A tryptophan on an exposed strand marked the binding site on the target, a nucleotidyltransferase domain-containing protein from Halomonadaceae. The binder was a 69-residue minibinder with two helices and two strands. All structures and binding effects described here were model predictions, and experiments might show something different.

Target sequence: MATDTPEPRITLHPHHRRVWVKIGDTLLADTTRAIELRERGYQLRQYIPREDVRMDLLSRSETVTQCPFKGDASYFSFGDQADVAWSYEQPLEGMEVIEVKLAFNAEFAS

Starting binder sequence: MKGFSPEARAVFQRIADILESMNPGTADLEALPDGNVMYIMVDGSPRADREAERLMRRFKRIVRREAAQ

A model of the two together, with the target as the first chain:
């Protein structure tokens, strides 16, 4: 019997559309290999392979947060701008495709 | 836009309006505390609109001026 499964809270969508990230005049990321994460009730997130990110311009932060669905997020800062990006370096089961990829701060100003 | 003055917020809104009209697939736009703007674009050109760039510089000037008060 097929289990009647509700729509998943999180879905993961590899794509080849161009994704880029800038802070001020600095281009921090430019990729055609992002993973688009859709989560019920939240904005879309783009997870970017580190080889397409200016990792040399980012510094590891001591900030860690927990997501019950993805695992522990480690954060990265850009100069004086704390915690502008995060990465799940040991994601929970089902989230392996975003392992070590970076997402950038998408807290909307409202 | 918590922590930003009405003047700063008005300029940021003009930036957002320009980028949205040019790039209707824009993923996200965020004002940072130091007056820089972060934006994430999907299917957009990495070249910013000249007016948007001017407004981003104005936004940063307003934020820095107000922080020096």
């Amino acid at each position: 019997m097929a289990t009647d499964t509700p729509e998943p809270r999180i879905t993961l969508h590899p794509h080849h559309r161009r994704v880029w990230v800038k802070i001020g005049d600095t281009l921090l990321a430019d990729t055609t290999r992002a993973i688009e994460l859709r989560e019920r009730g939240y904005q879309l997130r783009q997870y970017i392979p580190r080889e397409d990110v200016r990792m040399d311009l980012l510094s590891r932060s001591e900030t860690v947060t927990q997501c019950p669905f993805k695992g522990d997020a480690s954060y990265f800062s850009f100069g004086d701008q704390a915690d502008v990006a995060w990465s799940y370096e040991q994601p929970l089961e089902g989230m392996e495709v975003i392992e070590v990829k970076l997402a950038f701060n998408a807290e909307f100003a409202s | 836009m918590k922590g930003f003055s009405p003047e700063a917020r008005a300029v940021f809104q003009r930036i957002a309006d320009i980028l949205e009209s040019m790039n209707p697939g824009t993923a996200d736009l965020e004002a940072l505390p130091d007056g820089n703007v972060m934006y994430i674009m999907v299917d957009g050109s990495p070249r910013a609109d000249r007016e948007a760039e001017r407004l981003m510089r104005r936004f940063k000037r307003i934020v820095r001026r107000e922080a020096a008060q």

In the starting model, the binder's second strand ran alongside the target strand carrying that tryptophan, W20. Binder V37, Y39, M41 and D43 formed backbone hydrogen bonds with target G24, K22, W20 and R18, respectively. Each mutant was built on the current lead, meaning the best design up to that point, and was compared with it.

P46->T, in the binder's second helix, left computed binding about the same. Threonine rested against target W20 as proline had, and binder L32 picked up a contact with target A106. Either small side chain apparently suited the spot beside the tryptophan, and the starting design remained the current lead.

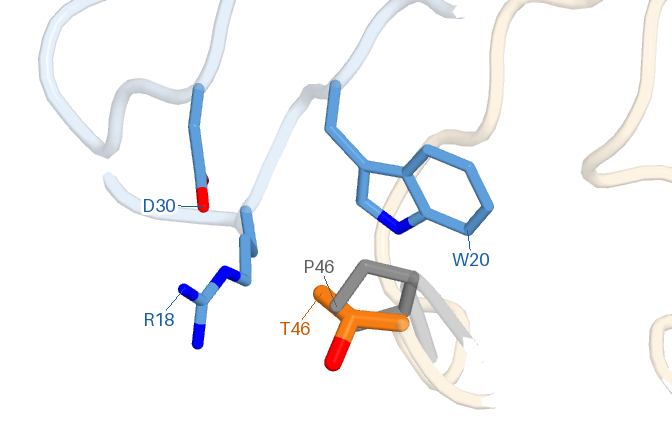
Binder P46->T is shown near target R18, W20 and D30, with the old side chain in gray, the new one in orange and target residues in blue. Here and below, any dashes link polar atoms that lie close in one sampled model; some don't hold up in repeat predictions, and the text doesn't count them.

V42->D, in the second strand, was predicted to destabilize the complex severely. Valine had fitted against target R17, V19 and Q46, whereas the mutant could not be placed reliably on the target. Despite the nearby arginine, a carboxylate probably paid too much for shedding water here, and aspartate is also a poor strand former.

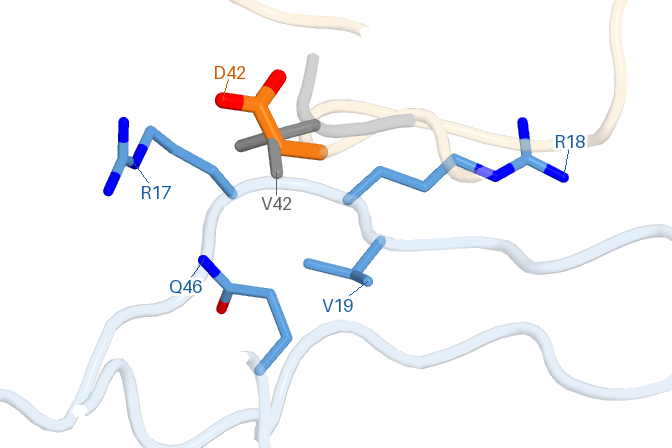
Binder V42->D is overlaid on the earlier design's pose beside target R17, R18, V19 and Q46.

M38->L, also in the second strand, outperformed the starting design in silico and became the current lead. Methionine had touched target I23, F104 and N105; leucine kept I23 and N105 and met A106 in place of F104. Its less flexible side chain may have filled this largely nonpolar space at a lower cost in lost motion.

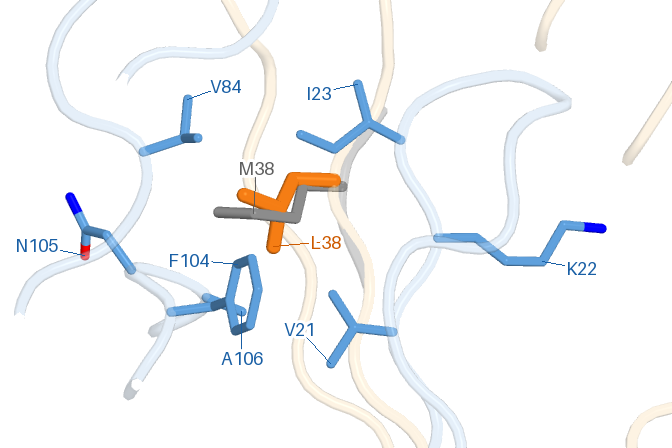
Binder M38->L appears among target residues including I23, V84, F104, N105 and A106.

With E20->H, in the first helix, computed binding went up, and the substitution was carried forward alongside M38->L. Neither glutamate nor histidine held a consistent contact with the target in these models, so the contacts did not explain the gain.

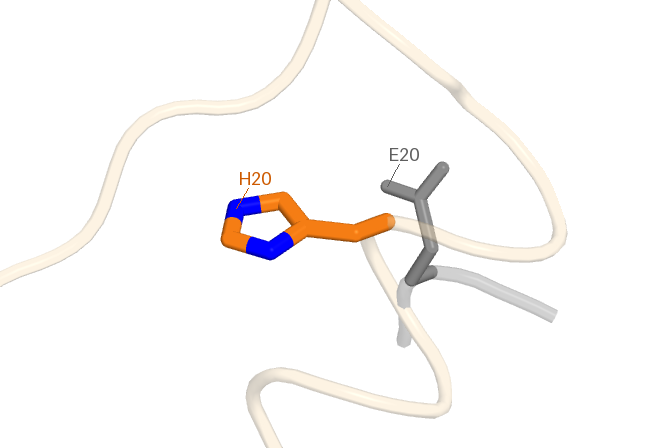
Binder E20->H is shown with no target residue close enough to be drawn.

D34->P, in the loop between the binder's strands, brought a large predicted loss. Aspartate had hydrogen-bonded to target Q81, and the mutant had no dependable bound arrangement. Proline could not offer the same polar side chain, and its ring may also have forced the turn into an unsuitable shape.

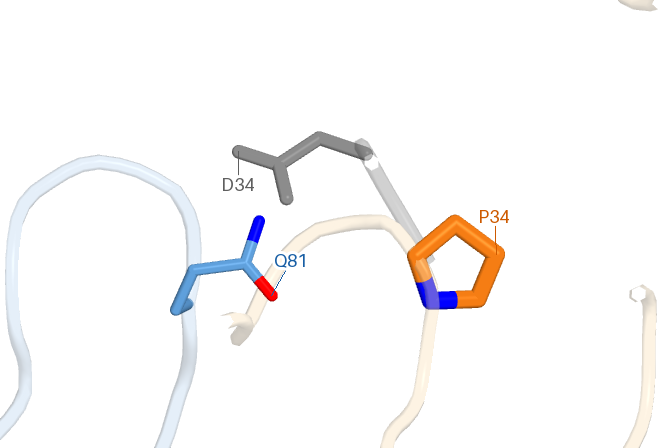
Binder D34->P is superimposed on the earlier design's pose next to target Q81.

V37->Y, in the second strand, was predicted to diminish binding sharply. The backbone hydrogen bond to target G24 survived, tyrosine added packing against that glycine, and binder Y39 gained a hydrogen bond to target K22. These contacts did not account for the loss, although valine's compact, strand-favoring shape may have mattered to the binder's own structure.

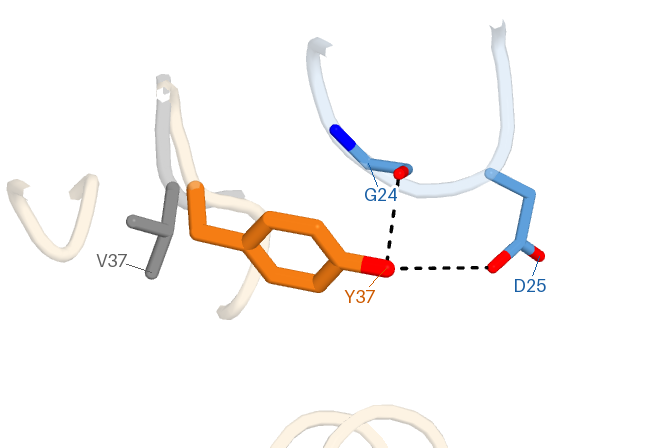
Binder V37->Y is drawn with target G24 and D25.

D28->K, in the first strand, made no clear difference in silico and was not kept. Lysine preserved the contact with target A106 and added a hydrogen bond to the backbone of target L44. Elsewhere, binder H20 reached target F108, and binder S45 made a backbone hydrogen bond to target W20. The position seemed to accept either charge, and the extra contacts brought no predicted benefit.

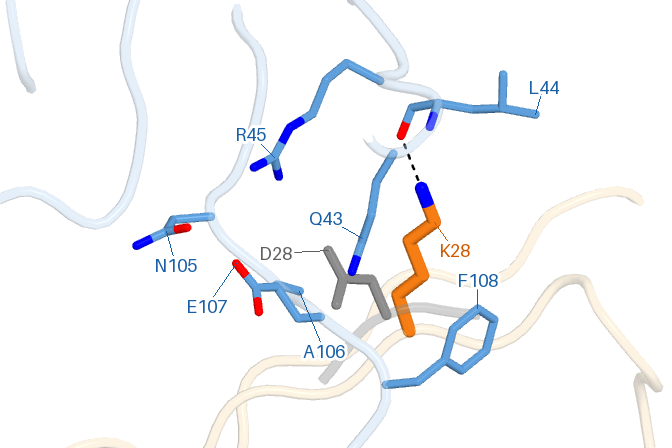
Binder D28->K is shown amid target residues including Q43, L44, A106, E107 and F108.

N36->M, at the start of the second strand, underperformed the current lead in silico. Methionine lay against target I23 and G24 just as asparagine had. Farther along, target R17 gained a salt bridge to binder D43 and lost its contact with binder V42. With the local partners unchanged, one possible cause was that asparagine better suited the backbone shape coming out of the turn.

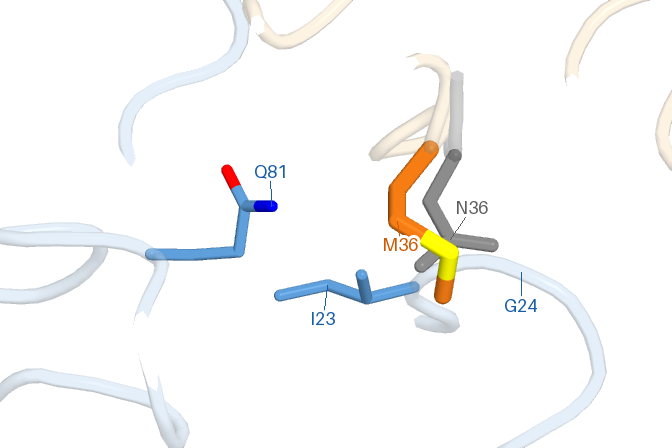
Binder N36->M appears beside target I23, G24 and Q81.

Computed binding fell steeply with V37->K. Valine's backbone had paired with target G24, but no trustworthy pose emerged for the lysine mutant. Since tyrosine had also fared badly, charge alone was an unlikely explanation; both results were consistent with a need for a short, beta-branched residue to hold this stretch of strand in shape.

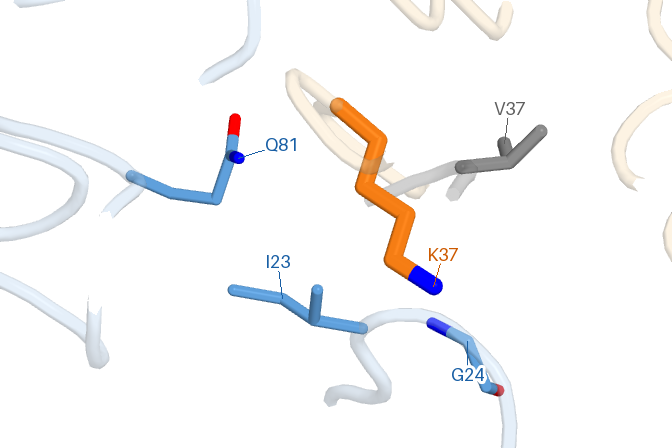
Binder V37->K is laid onto the earlier design's pose with target I23, G24 and Q81.

N36->V was predicted to destabilize the complex greatly. Asparagine had sat against target I23 and G24, while the mutant's placement was too uncertain to assign contacts. Asparagine readily adopts turn conformations that methionine favors less and beta-branched valine strongly resists, which could explain the order of the three residues at this position.

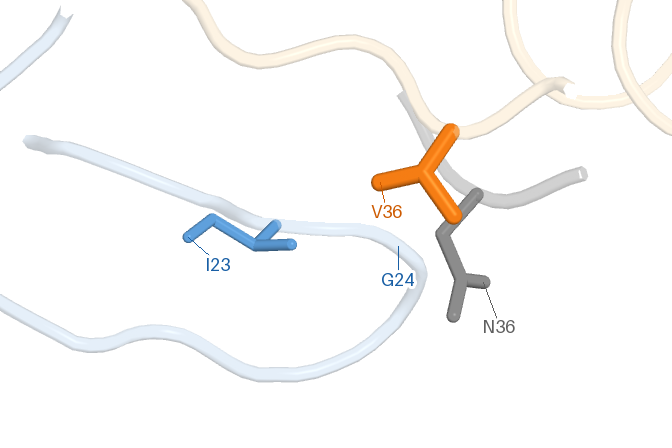
Binder N36->V is displayed with target I23 and G24.

I40->V, in the middle of the second strand, performed on a par with the current lead in silico, so isoleucine stayed. Isoleucine had reached both target V21 and F104, whereas valine, one carbon smaller, touched only V21. Keeping a nonpolar, beta-branched residue there seemed to be enough even without the phenylalanine contact.

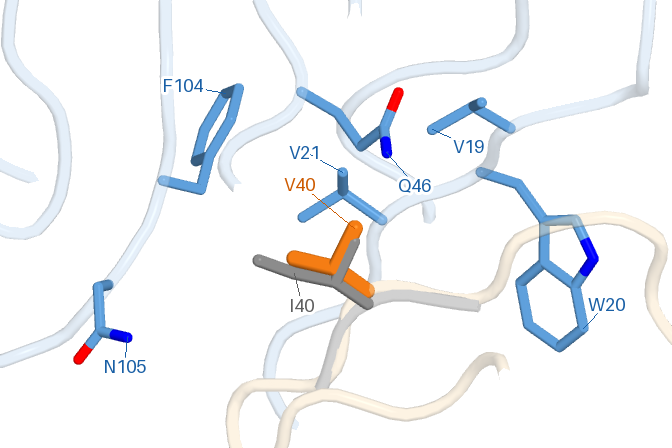
Binder I40->V is shown among target residues including V19, W20, V21 and F104.

For P33->L, in the loop between the strands, the predicted loss was large. Proline had only grazed target Q81, yet the leucine mutant could not be positioned with any confidence. So slight a contact was unlikely to explain the result, and proline more plausibly served to fix the shape of the turn.

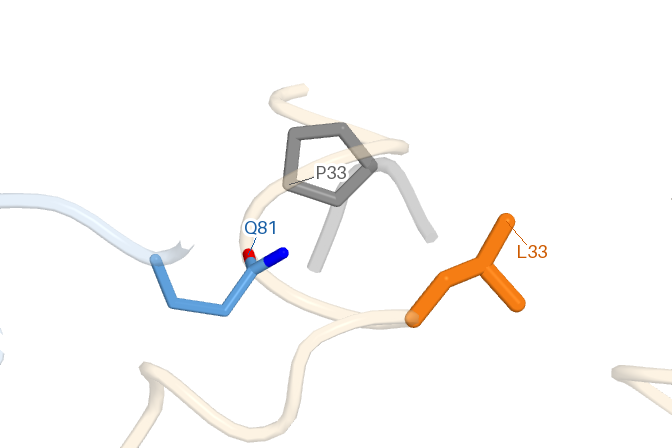
Binder P33->L is overlaid on the earlier design's pose near target Q81.

L38->V underperformed in silico by a wide margin. In the current lead's model, leucine nestled against target I23 and V84; valine kept I23 but touched A106 instead of V84. Binder D34 also came close to the like-charged target D80. Valine was probably too short for a space that methionine and, better still, leucine could fill.

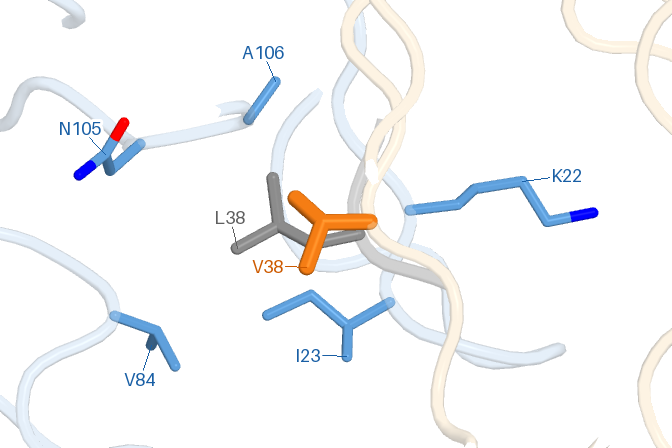
Binder L38->V is drawn with target K22, I23, V84, N105 and A106.

L32->Y, in the first strand, was predicted to diminish binding. Both side chains leaned on target I23 and Q81, so the contacts offered no clear cause. The broad, rigid ring may simply have fitted that surface less well than leucine.

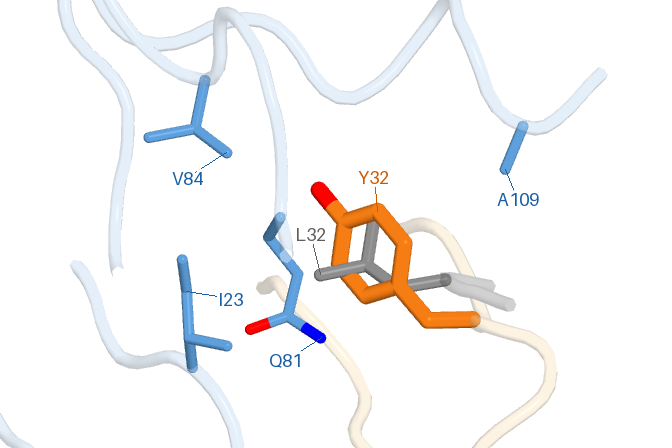
Binder L32->Y appears with target I23, Q81, V84 and A109.

Computed binding went down with D43->Y, in the loop after the second strand. Tyrosine retained the packing against target R17 and the backbone pairing with target R18, and it added a hydrogen bond to R17. A small, negatively charged residue may nevertheless have been the better match for these neighboring arginines.

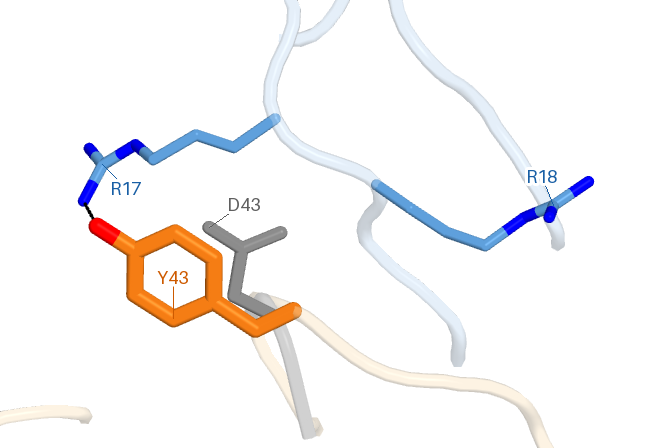
Binder D43->Y is shown beside target R17 and R18.

E53->Q, in the second helix, was predicted to boost binding greatly, and this mutant became the current lead. Glutamate had formed a salt bridge with target K22, whereas glutamine only brushed target K22 and D25. Elsewhere, binder H20 gained contacts with target F108 and S110, and binder T26 also met S110. Removing a negative charge near target D25 may have eased repulsion and let the binder settle against the target's C-terminal tail, outweighing the lost salt bridge.

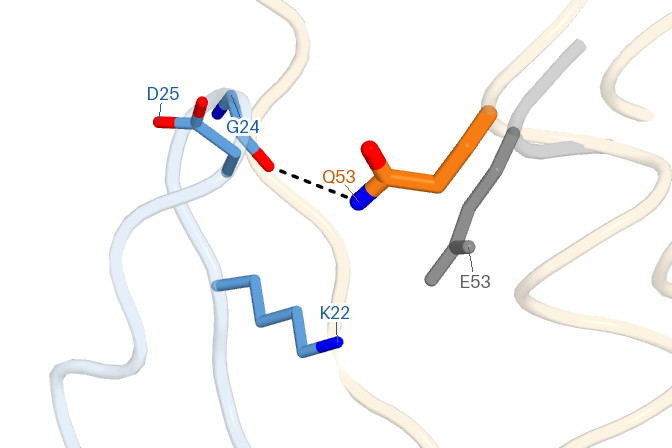
Binder E53->Q is displayed with target K22, G24 and D25.

D43->Y, retested on the lead that now carried Q53, again gave a predicted loss. Here aspartate had both packed against target R17 and formed a salt bridge with it, while tyrosine kept only the backbone pairing with target R18. Binder T26 and Y39 lost their packing against target S110 and W20, respectively, and binder L29 lost its backbone hydrogen bond to target E107. The agreement between the two backgrounds supported a preference for aspartate near the arginines.

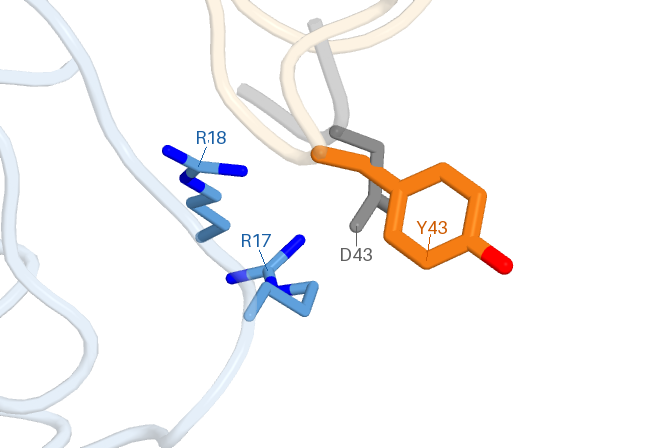
Binder D43->Y, made in the design carrying Q53, is drawn with target R17 and R18.

The best design overall was E20->H + M38->L + E53->Q, which far outperformed the starting binder in silico and had a confidently predicted interface.

Final binder sequence: MKGFSPEARAVFQRIADILHSMNPGTADLEALPDGNVLYIMVDGSPRADREAQRLMRRFKRIVRREAAQ

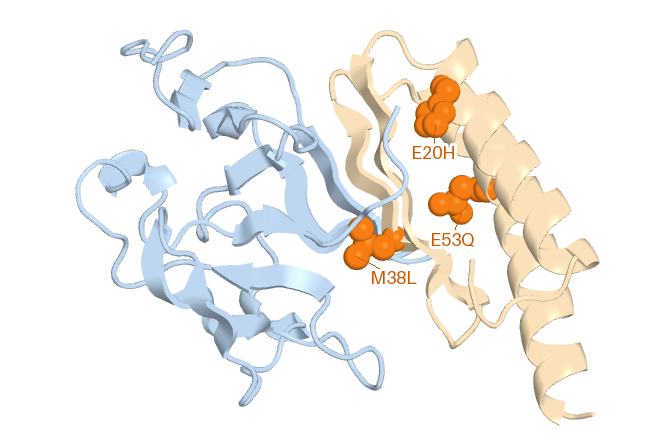
The whole final complex is shown with the target in pale blue, the binder in pale orange and the side chains that differ from the start as orange spheres.

Taken together, the predictions favored a binder that paired a strand with the target's backbone from R18 to G24 and backed it with well-sized nonpolar side chains. On the binder, that meant leucine at 38 against target I23 and V84, leucine at 32 against target I23 and Q81, isoleucine or valine at 40 against target V21, and valine at 42 beside target V19. Aspartate was preferred at binder position 43, next to target R17, and neutral glutamine at 53, near target K22 and D25.

In the final model, binder Y39, M41 and D49 surrounded target W20, and D49 formed a salt bridge with target K22. Binder F12, A16, H20 and L29 gathered around target F108, with L29 also pairing with the backbone of the target's tail. Of these binder positions only 20 was varied, where histidine was favored over glutamate, so the roles of the others rested on the modelled structure alone.

The predictions also favored keeping binder P33, D34, N36 and V37 in and around the turn, while positions 28 and 46 tolerated the alternatives tried. They disfavored aspartate at binder position 42, a side chain as short as valine at 38, and tyrosine at 32, 37 or 43, even where the larger residue added a contact with the target.